Side-chain replacements in a nanobody against a DUF4279 protein

The target is a DUF4279 domain-containing protein from Alteromonadales: MACYLRVYGDDLNVIELLEAHNIKPSKIWKKGLPRFKSAPSKLNSNSGFNVLISGAEWDEFEKQKLDALKYLEEHKSTLSSIAMYSGVDSGYLDFGIEWRDVTVQCDSFPPNLIKLVGQIGFGIELSQYTPDEEDD

The starting nanobody, numbered sequentially along its chain, is: QVQLVESGGGLVQVGGSLRLSCVVSGSIFSLSIVGWYRQAPGKRREMVADINIEDLTAYAGSVKGRFTISRDNAKKTSYLQMNNVKPEDTGVYYCRLKFLRPYWGQGTQVTVSS

Predicted structure:
């Protein structure tokens, strides 16, 4: 439930992409295979991979952002190449954060993280979880 | 609304040159990775060239050194200069714009004759 890089596409040869860039994924999925272990009738609509960027928890959003910034700085050239790889349709940094019990929840990103993600050609996703959804 | 219109396709002799153009309607052109893909009959669509917002380029190995991608943000146009073409370059060439998700043109046919 942390920060992940996600890269996917409808016609992506995910194994070829990973080998070409020497990437160690946390998870791989392939189009037409089961999407969920518990619901095998739901099939993936695309192929892709993710990488665990930060193991920081939902309540450690600042650490997630710092870890992401370090990862993007270290891998900018490789990630830019991945974003332009044959069959890659989308790439996102996905931040998993806690839905807090507040009237208005503000979660912000530093300008340099936004700049790097954009330069690479990826987007940002913010996944907001309640404690109950973690156990389901 | 984003529309992509390719042009410049046609018949070209082996070893010849051809320039493809893709005109994009929409303000997201300069914010996007722009690319060219191609598809030969009975084959999967494959990447030919991409160019990102900082003008970093990537090419398929089969076209490297022969093809050049470029962009003109003021004209919202991408170009693919195809030099020293080979029979295996025959196919339908698609312009692709990637901004959060891909947008595709309808394609333009390139036929390389010997």
């Amino acid at each position: 439930m942390a920060c992940y890089l996600r890269v996917y596409g409808d016609d992506l040869n995910v194994i070829e992409l990973l080998e070409a860039h020497n990437i160690k994924p946390s998870k791989i999925w392939k189009k037409g295979l089961p999407r969920f272990k518990s619901a095998p009738s739901k099939l993936n609509s695309n192929s892709g991979f993710n990488v665990l960027i930060s193991g920081a928890e939902w309540d450690e959003f600042e650490k997630q952002k710092l870890d992401a910034l370090k990862y993007l700085e270290e891998h900018k050239s490789t990630l830019s190449s991945i974003a332009m790889y044959s069959g890659v349709d989308s790439g996102y940094l996905d931040f998993g954060i806690e839905w807090r019990d507040v009237t208005v929840q503000c979660d912000s990103f530093p300008p340099n993280l936004i700049k790097l993600v954009g330069q690479i050609g990826f987007g940002i996703e913010l996944s907001q979880y309640t404690p109950d959804e973690e156990d389901d | 609304q984003v529309q992509l219109v390719e042009s410049g396709g046609g018949l070209v002799q082996v070893g010849g040159s051809l320039r493809l153009s893709c005109v994009v309607s929409g303000s997201i052109f300069s914010l996007s990775i722009v690319g060219w893909y191609r598809q030969a009959p009975g084959k999967r669509r494959e990447m030919v060239a991409d160019i990102n917002i900082e003008d970093l380029t990537a090419y398929a190995g089969s076209v490297k050194g022969r093809f050049t991608i470029s962009r003109d943000n003021a004209k919202k146009t991408s170009y693919l200069q195809m030099n020293n073409v080979k029979p295996e370059d025959t196919g339908v060439y698609y312009c692709r714009l990637k901004f959060l998700r891909p947008y595709w043109g309808q394609g333009t046919q390139v036929t390389v004759s010997s």

All structures and binding outcomes here are computed predictions, with no experimental measurements behind them.

With Glu54His and Pro102Asn, the binder is predicted to bind the target less readily. Its Glu54, in CDR2, forms a salt bridge with target Lys76 and a hydrogen bond with target Gln119, while its Pro102, in CDR3, rests against target Asp89. Losing the negative charge may matter, but the candidate has no reliable pose to check this against. The starting design stays.

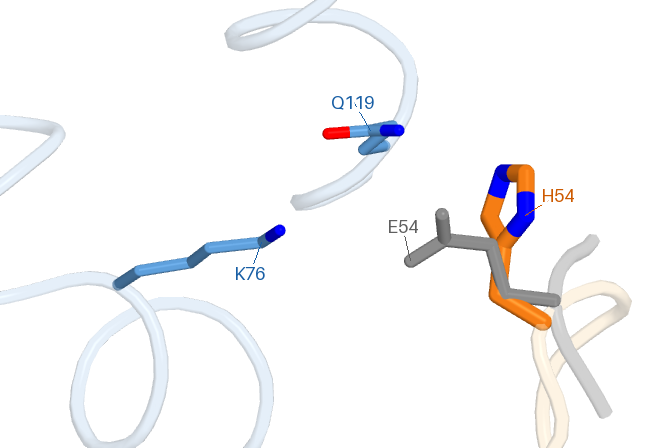
Glu54His, with the old side chain in gray, the new one in orange, and target Lys76 and Gln119 in blue. These views use one predicted model apiece and draw its polar contacts as dashes; the text goes by what most predictions agree on, which may be fewer bonds.

Introduce Thr57Val and Leu100Ile and what you get is a decline in predicted binding. Binder Thr57, in CDR2, only grazes target Met84. Binder Leu100, in CDR3, lies against target Tyr92 and uses its backbone to hydrogen-bond with target Ser90 and Tyr92. Isoleucine branches close to the backbone and might disturb those bonds, though its placement is uncertain. Neither replacement is kept.

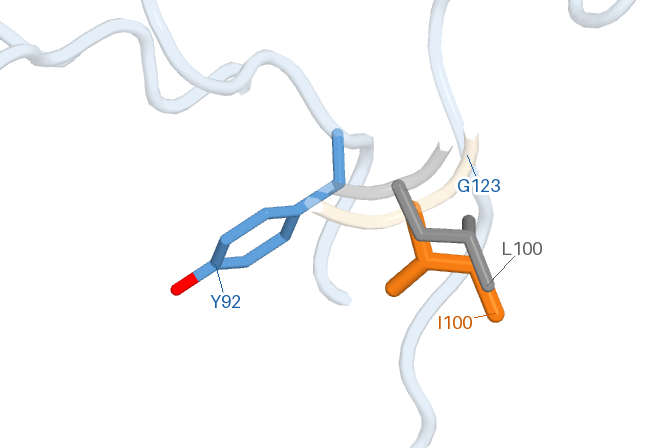
Leu100Ile beside target Tyr92 and Gly123.

If we introduce Arg96Ile and Leu100Phe, what we see is looser predicted binding. Binder Arg96, in CDR3, forms a salt bridge with target Asp89 and hydrogen-bonds to the backbone of target Val88. An isoleucine side chain can do neither, and phenylalanine adds bulk at position 100. Either could be responsible, and the modelled complex is too uncertain to separate them.

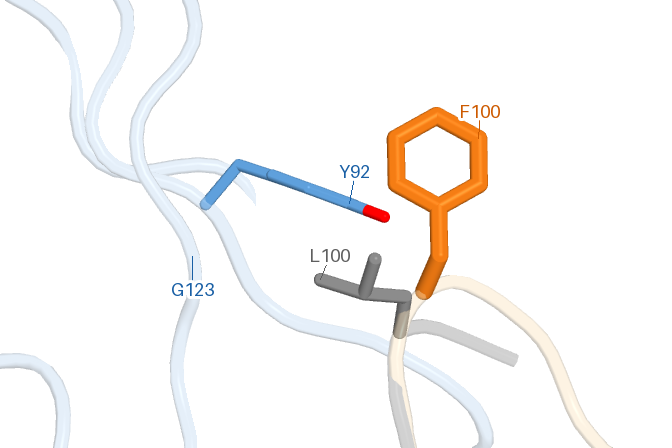
Leu100Phe with target Tyr92 and Gly123.

The sequence containing Asp50Asn and Leu100Thr is predicted to bind more loosely. Binder Asp50, in CDR2, sits against target Met84, and asparagine keeps its size while removing its charge. Threonine, like isoleucine, puts a branch next to the hydrogen-bonding backbone of binder residue 100. No dependable pose emerges, so the cause remains open.

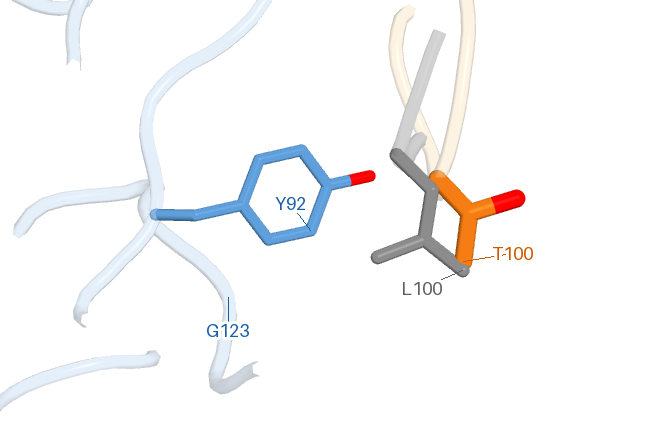
Leu100Thr near target Tyr92 and Gly123.

Given Asp50Val and Asn52His, the binder is expected to engage the target less readily. Both original CDR2 residues contact target Met84. Valine might seem a natural partner for a greasy methionine, but this pair also changes the shape of the surface that receives it. Poor fit is only a guess, since the new contacts cannot be established.

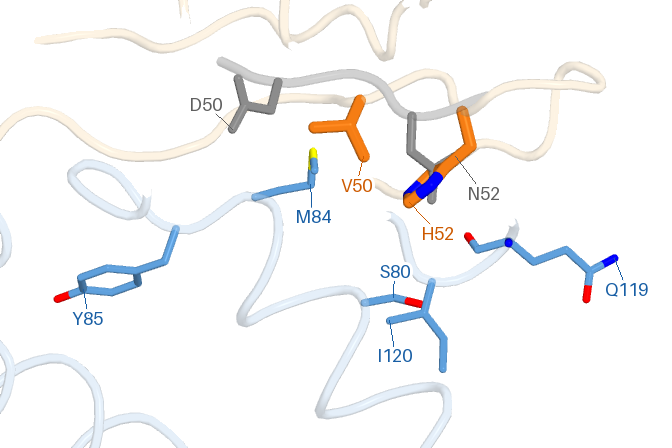
Asn52His and Asp50Val with target Ser80, Met84, Tyr85, Gln119 and Ile120.

Introduce Leu56Ile and Lys98Phe and predicted binding declines. Binder Leu56, in CDR2, leans on target Met84. Binder Lys98, in CDR3, hydrogen-bonds to the backbone of target Ala83 and lies along target Asp89. A phenyl ring cannot donate that bond and may suit this polar spot poorly, although the candidate cannot be placed with confidence.

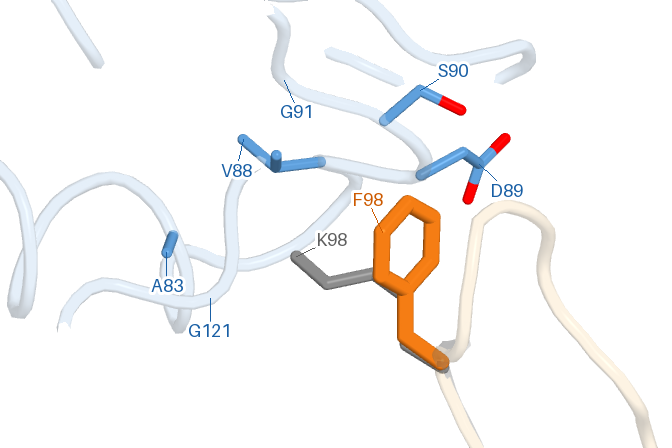
Lys98Phe laid onto the earlier design's pose, near target Ala83, Val88, Asp89 and Ser90.

If we introduce Asp50His and Lys98Glu, the prediction is looser binding. Histidine puts a ring at a position facing target Met84, and glutamate reverses the charge beside target Asp89. Repulsion between the acids is plausible, but there is no trustworthy pose to support it. The starting sequence is still the best design so far.

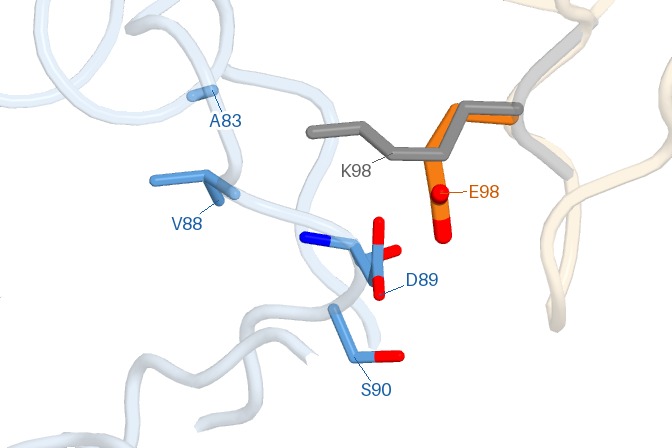
Lys98Glu laid onto the earlier design's pose, with target Ala83, Val88, Asp89 and Ser90.

The sequence containing Ile51Thr and Leu56Met is predicted to bind far more tightly. Binder residue 51, in CDR2, only brushes target Met84 before and after. The visible change is at binder position 56, where leucine lies against target Met84 but methionine settles against target Ser80. Its longer, flexible chain may follow this helix better, though Thr51 could contribute indirectly through the shape of CDR2. Both replacements are carried forward.

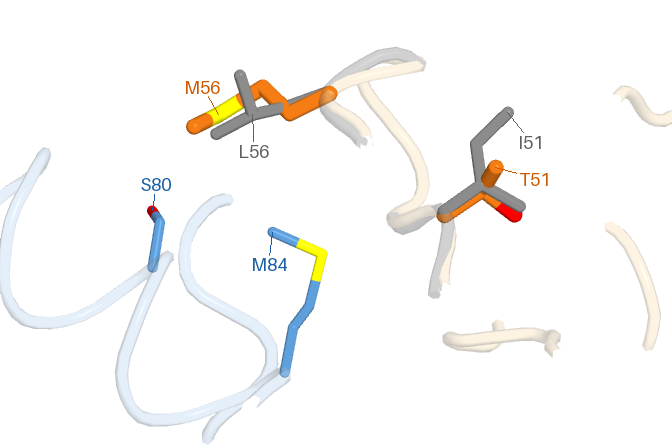
Leu56Met and Ile51Thr beside target Ser80 and Met84.

With Asp50Tyr and Ile53Leu added, the binder is predicted to bind less readily than the best design so far. Its Tyr50 still meets target Met84, but Leu53, in CDR2, loses isoleucine's steady contact with target Gln119, and the pose shifts. In the binder framework, Tyr37 moves its hydrogen bond from the backbone of target Gly87 to that of Met84, and Met47 loses its backbone bond to target Ser86. Binder Ile33 also leaves target Ala83. A new salt bridge from binder Arg44 to target Glu16 apparently does not compensate, and the pair is dropped.

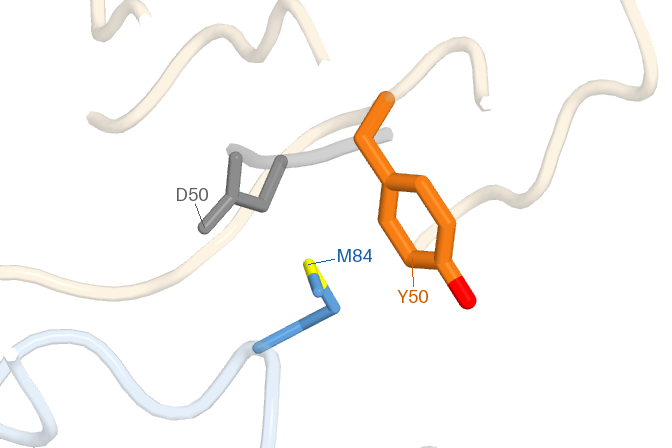
Asp50Tyr next to target Met84.

Introduce Leu100Tyr and Pro102Gly and what you get is a steep decline in predicted binding. Tyrosine enlarges the residue whose backbone bonds to target Ser90 and Tyr92, while glycine removes the rigid ring that rests on target Asp89. Crowding and a floppier CDR3 are both possible, but the candidate's position on the target is unresolved.

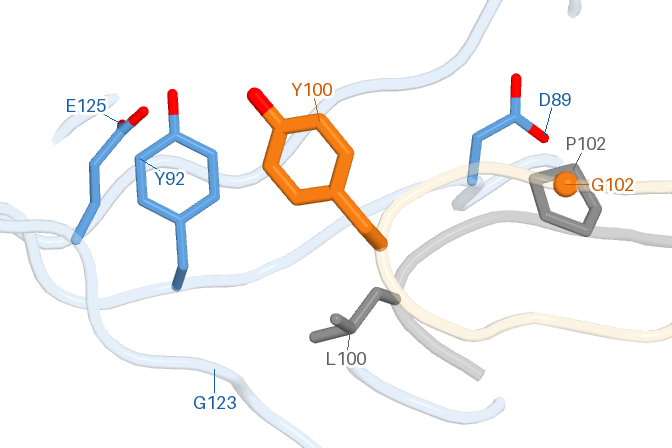
Leu100Tyr and Pro102Gly with target Asp89, Tyr92, Gly123 and Glu125.

If we introduce Asp50Ser and Ala58Leu, we see tighter predicted binding. Binder Ser50 keeps the contact with target Met84 and adds a hydrogen bond to its backbone. Binder Leu58, in CDR2, reaches target Tyr85 as well as the Met84 that alanine touches. Elsewhere, binder Met56 gains contact with target Met84, while binder Lys98 loses a bond it has by now formed to the backbone of target Val88. A snugger enclosure of the target methionine probably explains the gain, though neither replacement is tested alone. Both are kept.

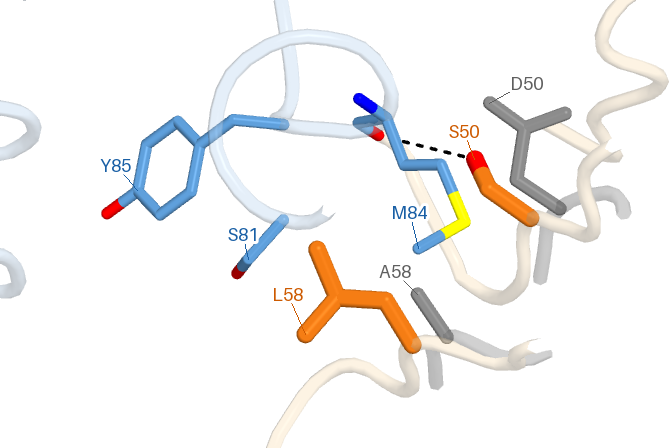
Ala58Leu and Asp50Ser with target Ser81, Met84 and Tyr85.

The sequence containing Lys98Tyr and Pro102Arg is predicted to bind far more loosely. Both outgoing binder residues lie against target Asp89. Arginine near an aspartate looks attractive, but the pair adds considerable bulk to CDR3 and removes proline's restraint on the backbone. That may outweigh any charge attraction, though no reliable pose is available to show it.

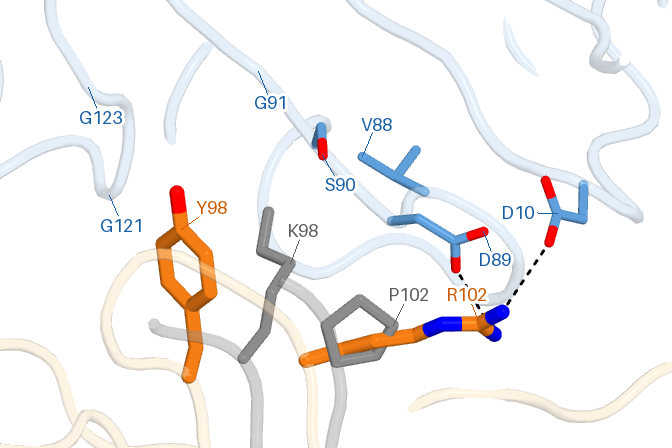
Lys98Tyr and Pro102Arg near target Asp10, Val88, Asp89 and Ser90.

With Lys98Asn and Leu100Gly, the binder is predicted to bind more readily. In the best design so far, its Lys98 simply rests on target Asp89, and its Leu100 now only skims target Asp89 and Ser90. Asn98 instead hydrogen-bonds to the backbone of target Val88 and Asp89, and the backbone of Gly100 restores the bonds to target Ser90 and Tyr92. Smaller residues may let CDR3 approach this strand closely, which would fit the setbacks with rings at either position. Both replacements are carried forward.

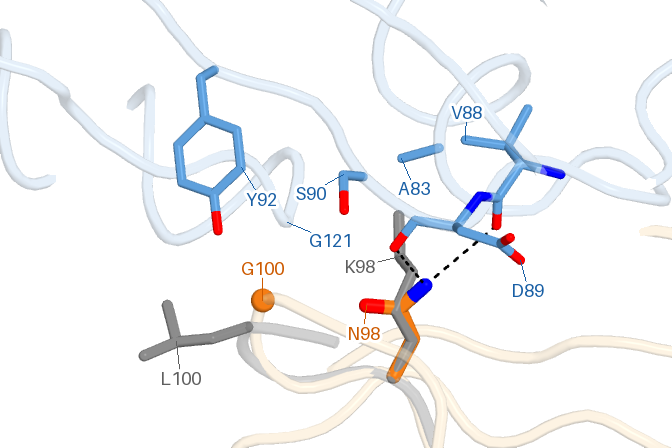
Lys98Asn and Leu100Gly with target Val88, Asp89, Ser90 and Tyr92.

Introduce Ile53Gln and Glu54Tyr and the result is weaker predicted binding. Binder Gln53 gives up isoleucine's contact with target Gln119 and hardly reaches target Gly118. Binder Tyr54 still lies against target Gln119, but without glutamate's hydrogen bond to it or the salt bridge to target Lys76. Binder Asn98 also loses its bond to target Val88. These losses together probably explain the decline, and neither replacement stays.

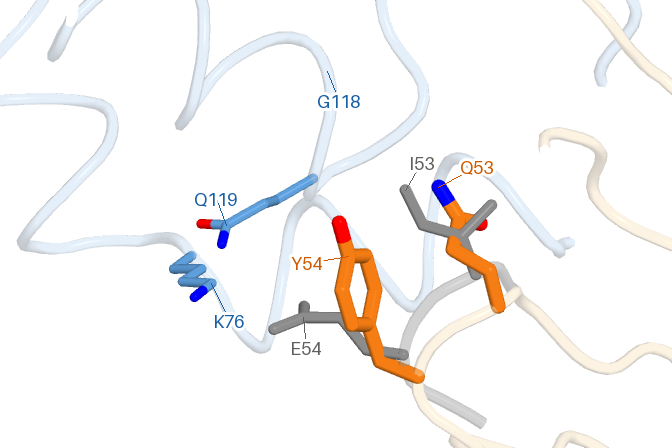
Glu54Tyr and Ile53Gln beside target Lys76, Gly118 and Gln119.

If we introduce Glu54Asp and Arg96Lys, predicted binding holds about steady. Binder Lys96 reproduces arginine's salt bridge to target Asp89 and its bond to the backbone of target Val88. The shorter Asp54 scarcely reaches target Lys76 and Gln119, and binder Asn98 trades its hydrogen bond to target Asp89 for simple contact. The contacts do not explain why these losses cost so little, although retaining both charges may help. The pair is not adopted.

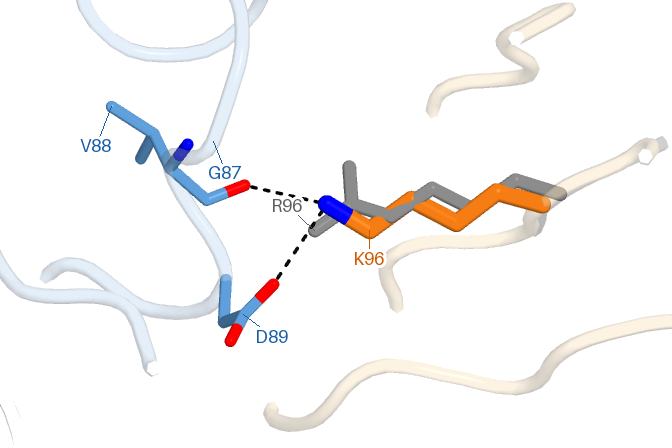
Arg96Lys with target Gly87, Val88 and Asp89.

The best design overall carries Asp50Ser, Ile51Thr, Leu56Met, Ala58Leu, Lys98Asn and Leu100Gly. Its interface is modelled with confidence, and it is predicted to bind far better than the start.

Its sequence is: QVQLVESGGGLVQVGGSLRLSCVVSGSIFSLSIVGWYRQAPGKRREMVASTNIEDMTLYAGSVKGRFTISRDNAKKTSYLQMNNVKPEDTGVYYCRLNFGRPYWGQGTQVTVSS

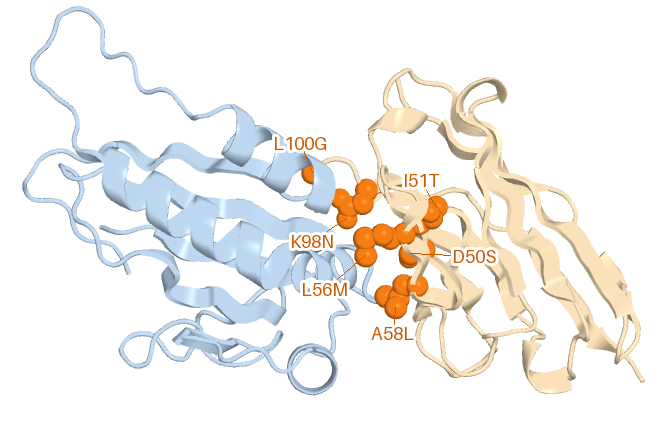
The whole final complex, with the target in pale blue, the binder in pale orange and the side chains that differ from the start as orange spheres.

The predictions favor a binder that surrounds target Met84. Small, polar Ser50 bonds to that residue's backbone, while Ile33 in CDR1, Asn52, Met56 and Leu58 close around it, with the hydrophobic Met56 and Leu58 extending to target Ser80 and Tyr85, respectively. Nearby, they favor binder Ile53 against target Gln119 and an acid at position 54 facing target Lys76.

Along target residues 86 to 92, the predictions favor hydrogen bonds involving backbone atoms. Binder framework residues Met47 and Tyr37 hold target Ser86 and Gly87. CDR3 does best with a positive arginine or lysine at 96 for target Asp89, a compact asparagine at 98, glycine at 100 and proline at 102.

The predictions argue against rings at binder positions 50, 54, 98 and 100, an acid at 98, isoleucine or threonine at 100, and giving up Ile53, Pro102 or the charge at 96. Because every replacement is tried with a partner, these preferences for single positions remain inferences.